# Nanobody mutations at the strand and helix of an S4 domain

The nanobody covered an exposed strand, a neighbouring helix and the adjoining loops of an RNA-binding S4 domain-containing protein from Oscillospiraceae. All structures and outcomes described here were computed, and none was measured.

Target: MERISVKITTEYIKLDSLLKFAGIAETGGHAKEIVQEGDCLVNGETCTQRGKKIRPGDEVTVGDYVLEVSHGH

Starting nanobody: QVQLQESGGGLVQAGSSLRLACAATGSLDGLITIGWYRQAPGKQRGMVAIINDEDISAYADSVKGRFTISRDNAKNTVYLQMNSLKPEDTATYYCHANLEVRVGGRPANVHYWGQGTQVTVSS

Modelled complex:
Amino acid sequence: MERISVKITTEYIKLDSLLKFAGIAETGGHAKEIVQEGDCLVNGETCTQRGKKIRPGDEVTVGDYVLEVSHGH
Amino acid sequence: QVQLQESGGGLVQAGSSLRLACAATGSLDGLITIGWYRQAPGKQRGMVAIINDEDISAYADSVKGRFTISRDNAKNTVYLQMNSLKPEDTATYYCHANLEVRVGGRPANVHYWGQGTQVTVSS
């Protein structure tokens, strides 16, 4: 598993936007497919909601990656 | 057409700092991310640090807390401040940009790479 530290400047980032930012998905459609197929864990639980708000302190597991989200400022 | 030119690499001792710069020419309209990847001999190219136009950034765990990515939009330049360098950081460092463009009204991604700058950290 590869861990990536993501620092956001907003209150949250949507799950599909996070996957696109991190390069796990090239397009919004690809991100939607990844999420709706149950390939994402948010804080250890499967999440199929592409619009799930990911906040500082949350952890997203997808494929071989763990995305740790925190404050960027 | 975007061109990326890296600078600031070199040979340093462990514990030293370096600052890499990536100067971009051309339009960065549609920027998704810009940042740094590295490749050591015998290893795959891996993400080091990336940043977008909202200053959301991401770091590989191996560099978290030691490296800082920043942008200077006036100079169209992205910097990587590398502190507390370790021999394991030895690699060629590449600047990379990912832009979303429109082709026939549909979004498509275009990826640009620099030529790379060598960073060598001796023990």

Numbering runs sequentially along each chain, without an antibody scheme. In the starting model, binder S57, Y59 and D61 paired backbone to backbone with target K7, S5 and R3. Binder T33, I50, N52, I56 and A58 gathered around F21 on the target helix. From CDR3, E100 formed a salt bridge with target K20, and H111 hydrogen-bonded to target E26.

Each round mutated the incumbent, the best design up to that point, and was compared with it.

## Round 1: R106I

R106I in CDR3 left the ranking about where it was and was not kept. Neither arginine nor isoleucine made a lasting contact with the target, which probably explains why exchanging a charge for a hydrocarbon mattered so little.

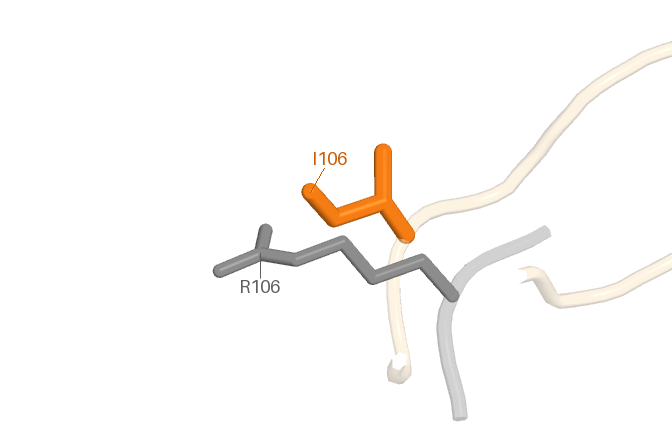
R106I has no target residue near enough to draw; close-ups show the old side chain in gray, the new in orange and target residues in blue. The close-ups each come from a single predicted structure, whose polar contacts are dashed; a bond that most other predictions lack is treated as absent in the text.

## Round 2: I56T and Y59K

The CDR2 pair I56T and Y59K ranked level with the incumbent, which stayed. Threonine, branched near the backbone like isoleucine, still rested against target I8 and F21. Lysine preserved the backbone bond to target S5 but gave up the tyrosine's contact with K7. Binder K64 also lost its contact with S5 and its salt bridge to E68, without a net cost.

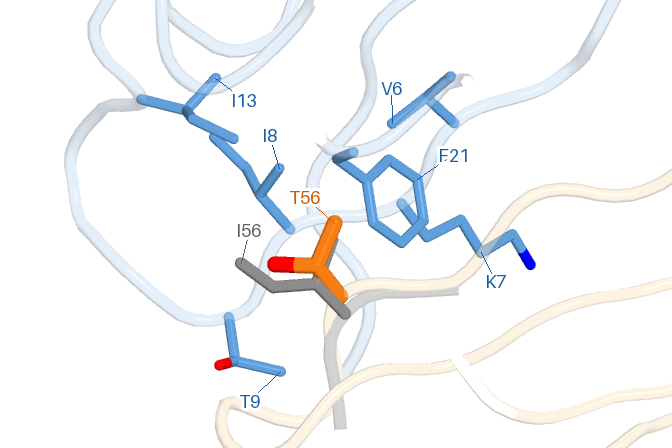
I56T is shown with target V6, K7, I8, T9, I13 and F21.

## Round 3: I50Y

With I50Y in CDR2, the design ranked far lower. Tyrosine still met target F21 and added a hydrogen bond to the A22 backbone, but binder A58 lost contact with target V6. The larger ring may have crowded the hydrophobic cluster, costing more than the new bond returned.

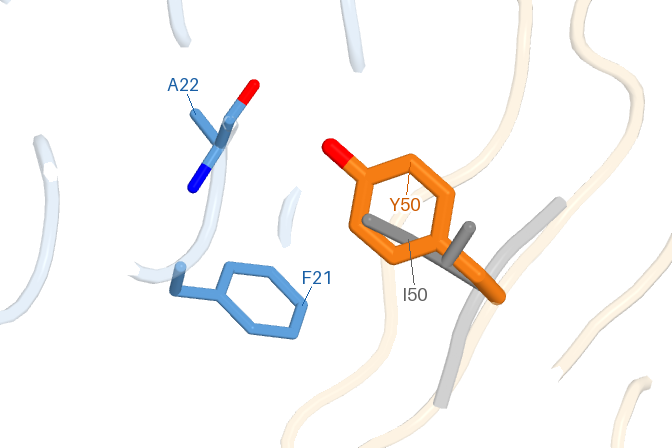
I50Y is shown with target F21 and A22.

## Round 4: D55Y

D55Y in CDR2 ranked higher and became the incumbent. Both aspartate and tyrosine only grazed target K7 and T9, so the local contacts do not explain the gain. Over in CDR3, binder N109 acquired a hydrogen bond to the backbone of target E26, perhaps through a small shift in how the nanobody sat.

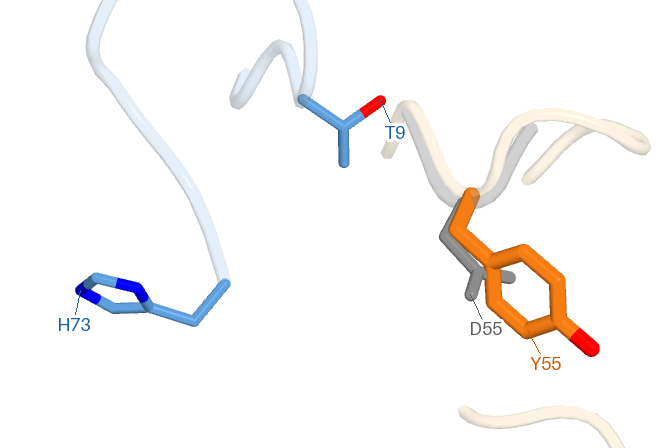
D55Y is shown with target T9 and H73.

## Round 5: I56L

I56L dropped the design far down the ranking. Leucine retained the contacts with target I8 and F21 and reached I13 too, but the hydrogen bonds from binder E54 to target T9 and from binder H111 to target E26 disappeared. Since threonine had been tolerated alongside Y59K, branching close to the backbone may matter more here than hydrophobicity.

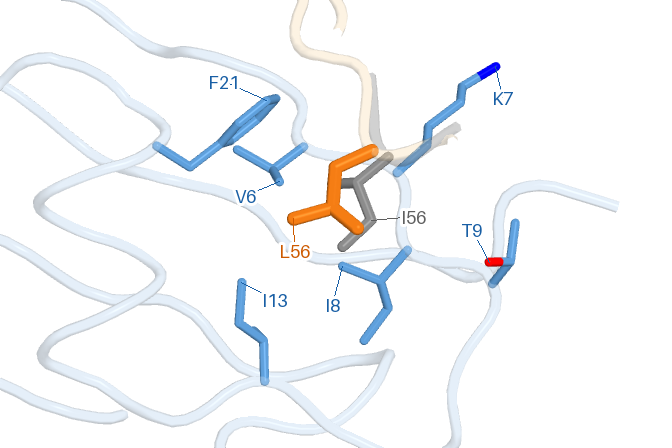
I56L is shown with target V6, K7, I8, T9, I13 and F21.

## Round 6: E54I and Y59W

Together, E54I and Y59W ranked far lower. No reliable binding arrangement was predicted, so the new contacts could not be read. Both CDR2 positions had helped hold the target's strand region, 54 at T9 and 59 at S5 and K7, and either mutation could have been responsible.

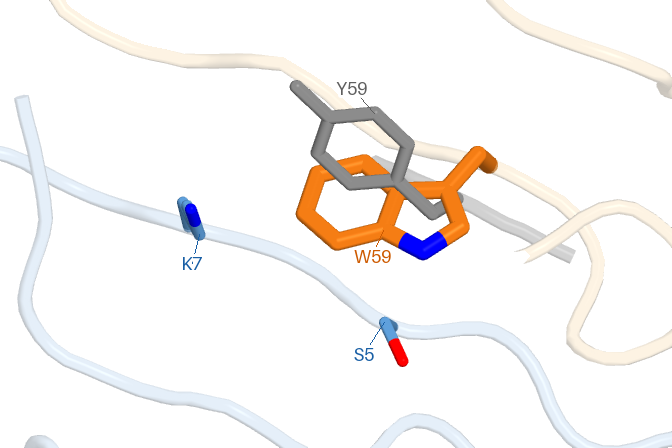
Y59W is shown with target S5 and K7.

## Round 7: Y59T

Y59T also ranked much lower. The backbone bond to target S5 survived, but the contact with K7 went, as did the binder's K64 salt bridge to E68 and E54 bond to T9. New contacts from binder Y55 to target T9 and T10, and from I56 to V6, did not compensate. Round 2 had shed the same K7 contact and salt bridge harmlessly, so the rearrangement near T9 is a likelier cause.

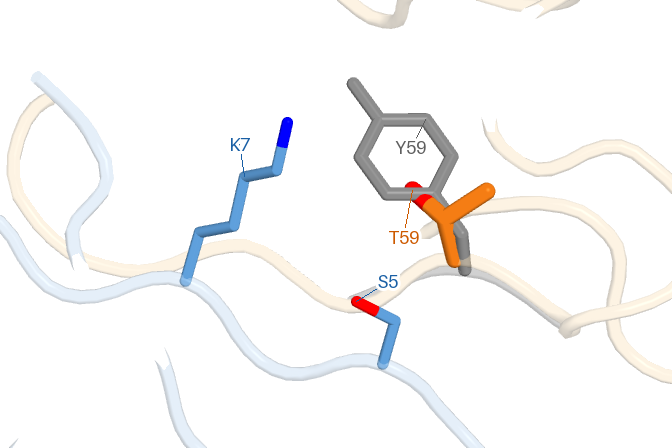
Y59T is shown with target S5 and K7.

## Round 8: E100Q and N109K

The CDR3 mutations E100Q and N109K ranked far below the incumbent, and the model could not place the nanobody with confidence. Glutamine removed the charge that had paired with target K20, while lysine replaced the asparagine bonded to the E26 backbone. Losing the salt bridge is a plausible cause, but neither mutation was tested alone.

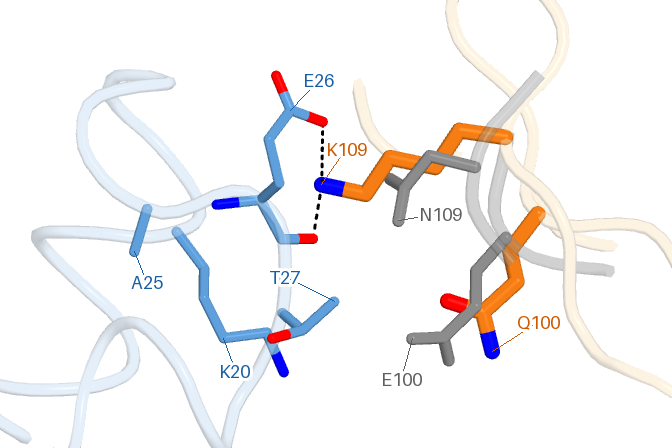
N109K and E100Q are shown with target K20, A25, E26 and T27.

## Round 9: S57L

A much lower rank followed S57L in CDR2. Leucine kept serine's backbone bond to target K7 and added side-chain contacts with K7 and H73. However, binder Y59 lost its contact with K7, and the bonds from binder E54 to T9 and K64 to E68 broke. Leucine may have displaced its neighbours along the strand.

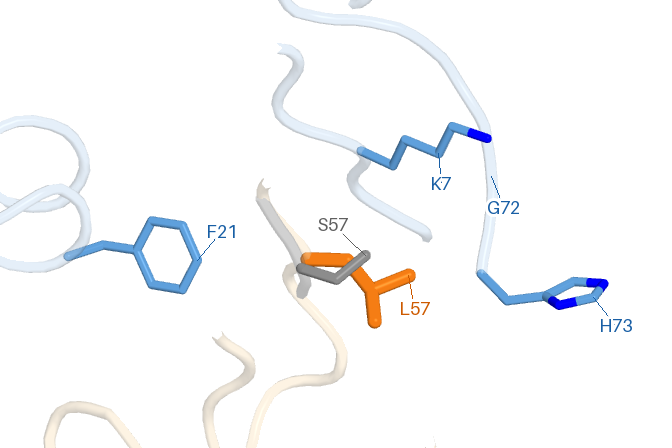
S57L is shown with target K7, F21, G72 and H73.

## Round 10: I51W and S57Y

Combining I51W and S57Y in CDR2 ranked far lower as well. Position 51 only brushed target F21 before and after, while Y57 kept the K7 backbone bond and leaned on target H73. Binder Y55 and I56 gained the same contacts as in round 7, and the bonds from E54 to T9 and H111 to E26 were lost. Either bulky ring might have distorted the loop.

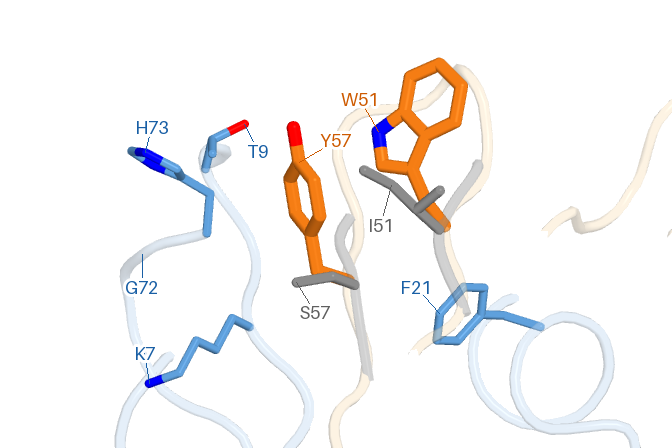
S57Y and I51W are shown with target K7, T9, F21, G72 and H73.

## Round 11: N109S

N109S in CDR3 lifted the design higher in the ranking and was carried forward with D55Y. Asparagine had bonded to the backbone of target E26, whereas serine bonded to its side chain and lay against the residue. A short hydroxyl side chain suits a carboxylate and probably allowed a closer fit.

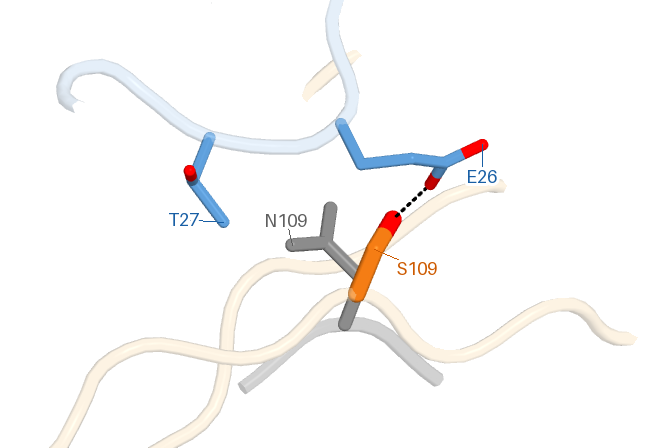
N109S is shown with target E26 and T27.

## Round 12: D53S

D53S made no real difference to the rank, and the incumbent was retained. This CDR2 position had no persistent target contact with either residue, so its negative charge appeared dispensable.

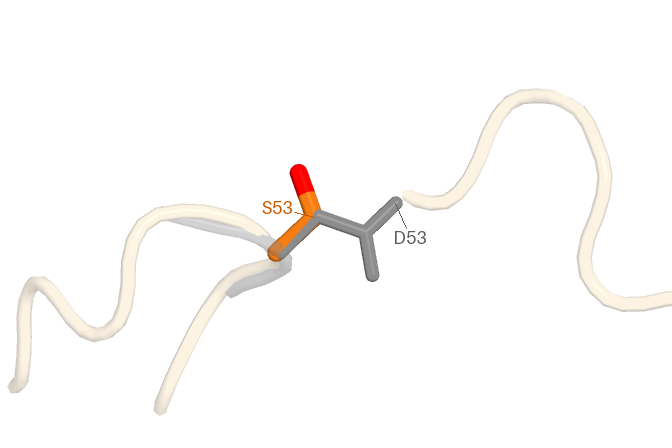
D53S has no target residue near enough to draw.

## Round 13: S57D and Y59E

S57D with Y59E ranked far lower and gave no trustworthy model of the complex. Two acids replaced the residues whose backbones had paired with target K7 and S5. Opposite charge might seem attractive beside K7, but aspartate is a poor strand former, and the binder already carried D61 near target E68.

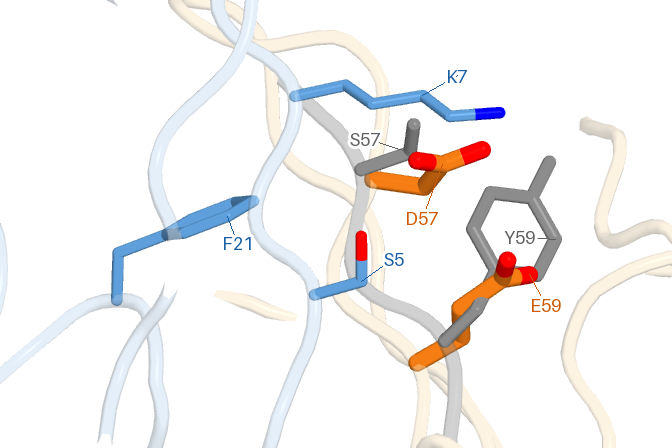
Y59E and S57D are shown with target S5, K7 and F21.

## Round 14: S57D

On its own, S57D still ranked far lower, so it was enough for a large loss without Y59E. The backbone bond to target K7 remained, and no salt bridge formed. The unchanged contacts leave the drop unexplained, though an unpaired charge at the interface could be costly.

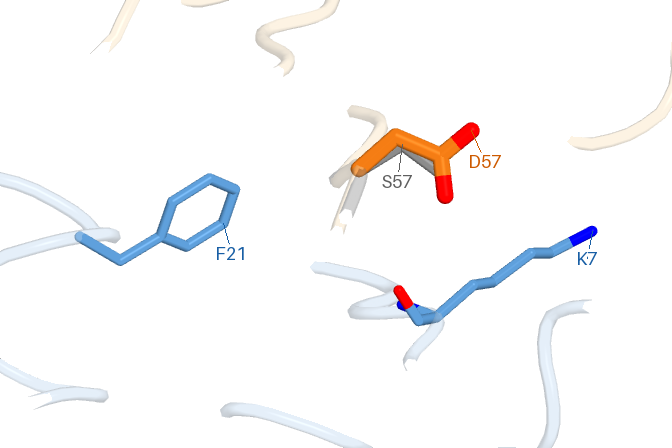
S57D is shown with target K7 and F21.

## Round 15: I56V and A58P

I56V and A58P sent the design far lower, with its position on the target uncertain. Both original residues had touched target F21, with I56 also meeting I8 and A58 meeting V6. Proline within a paired strand is the stronger suspect, because it constrains the backbone and lacks an amide hydrogen, but valine's share was not isolated.

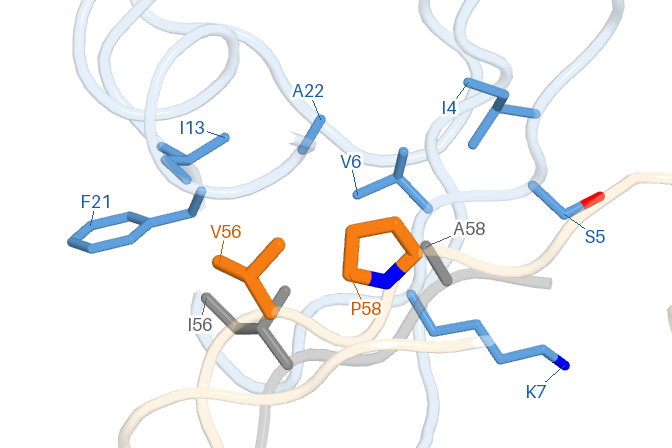
I56V and A58P are shown with target I4, S5, V6, K7, I13, F21 and A22.

## Round 16: I50V

I50V ranked far lower despite removing only one carbon. Valine still touched target F21, so the contacts alone do not account for the loss. Taken with I50Y, the result suggests a snug space that tyrosine overfilled and valine underfilled.

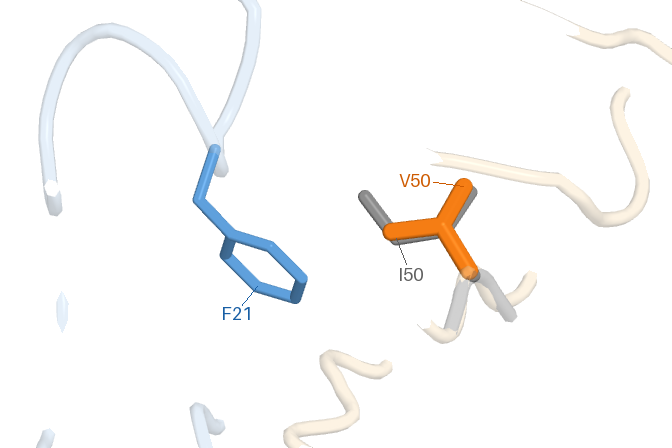
I50V is shown with target F21.

## Round 17: S57Q and N98R

S57Q and N98R together ranked higher, giving a new incumbent. Glutamine simply maintained the backbone bond to target K7. In CDR3, N98 had made no stable contact, but arginine hydrogen-bonded to the backbones of target K20, A25 and E26 and formed a salt bridge with E26. Its long, positive side chain suits backbone carbonyls beside an acid, making it the likelier contributor, although the pair was never separated.

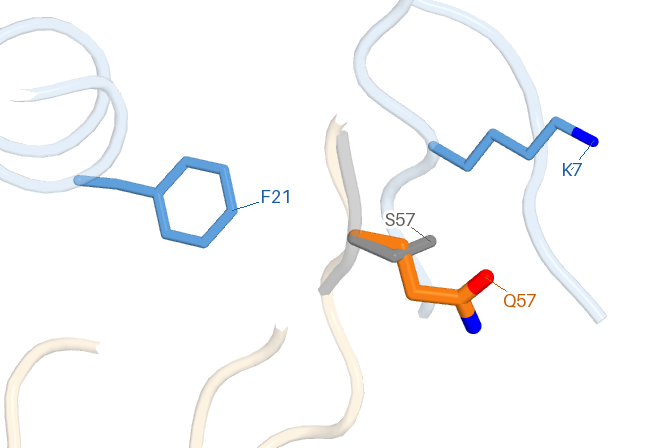
S57Q is shown with target K7 and F21.

## The final design

The best design carried D55Y, S57Q, N98R and N109S. It ranked far higher than the starting nanobody, and its interface was predicted with confidence.

Final nanobody: QVQLQESGGGLVQAGSSLRLACAATGSLDGLITIGWYRQAPGKQRGMVAIINDEYIQAYADSVKGRFTISRDNAKNTVYLQMNSLKPEDTATYYCHARLEVRVGGRPASVHYWGQGTQVTVSS

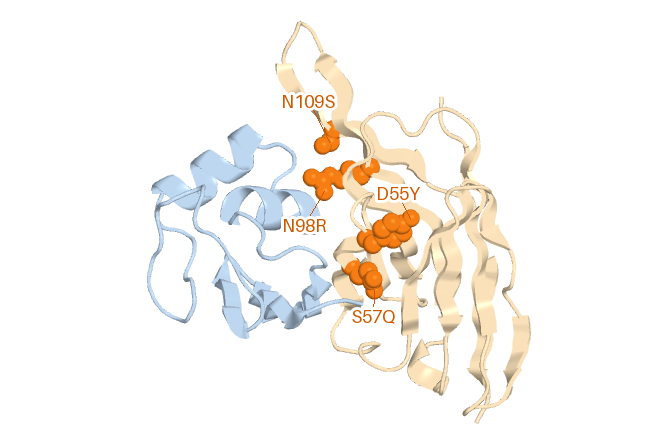
The final complex shows the target in pale blue and the binder in pale orange, with side chains that differ from the start as orange spheres.

## What the predictions favor

The predictions favor backbone pairing from binder positions 57, 59 and 61 to target K7, S5 and R3, beside a closely fitted cluster around F21. That cluster did best with isoleucine at 50 and was retained with isoleucine at 56 and alanine at 58. Position 57 accepted neutral, polar serine or glutamine, and tyrosine remains the safest choice at 59. Tyrosine was preferred to aspartate at 55.

Around target K20 and E26, the models favor polar partners: arginine at 98, glutamate at 100, serine at 109 and histidine at 111. Positions 53 and 106 lay outside the interface and tolerated the changes tried.

The predictions argue against resizing position 50, leucine at 56, leucine or aspartate at 57, and threonine at 59. Proline at 58, added aromatic bulk at 51, 57 or 59, and loss of the E100 charge are suspect on paired mutations only. Extra contacts were no guarantee of a higher rank, especially when the bond between binder E54 and target T9 was lost.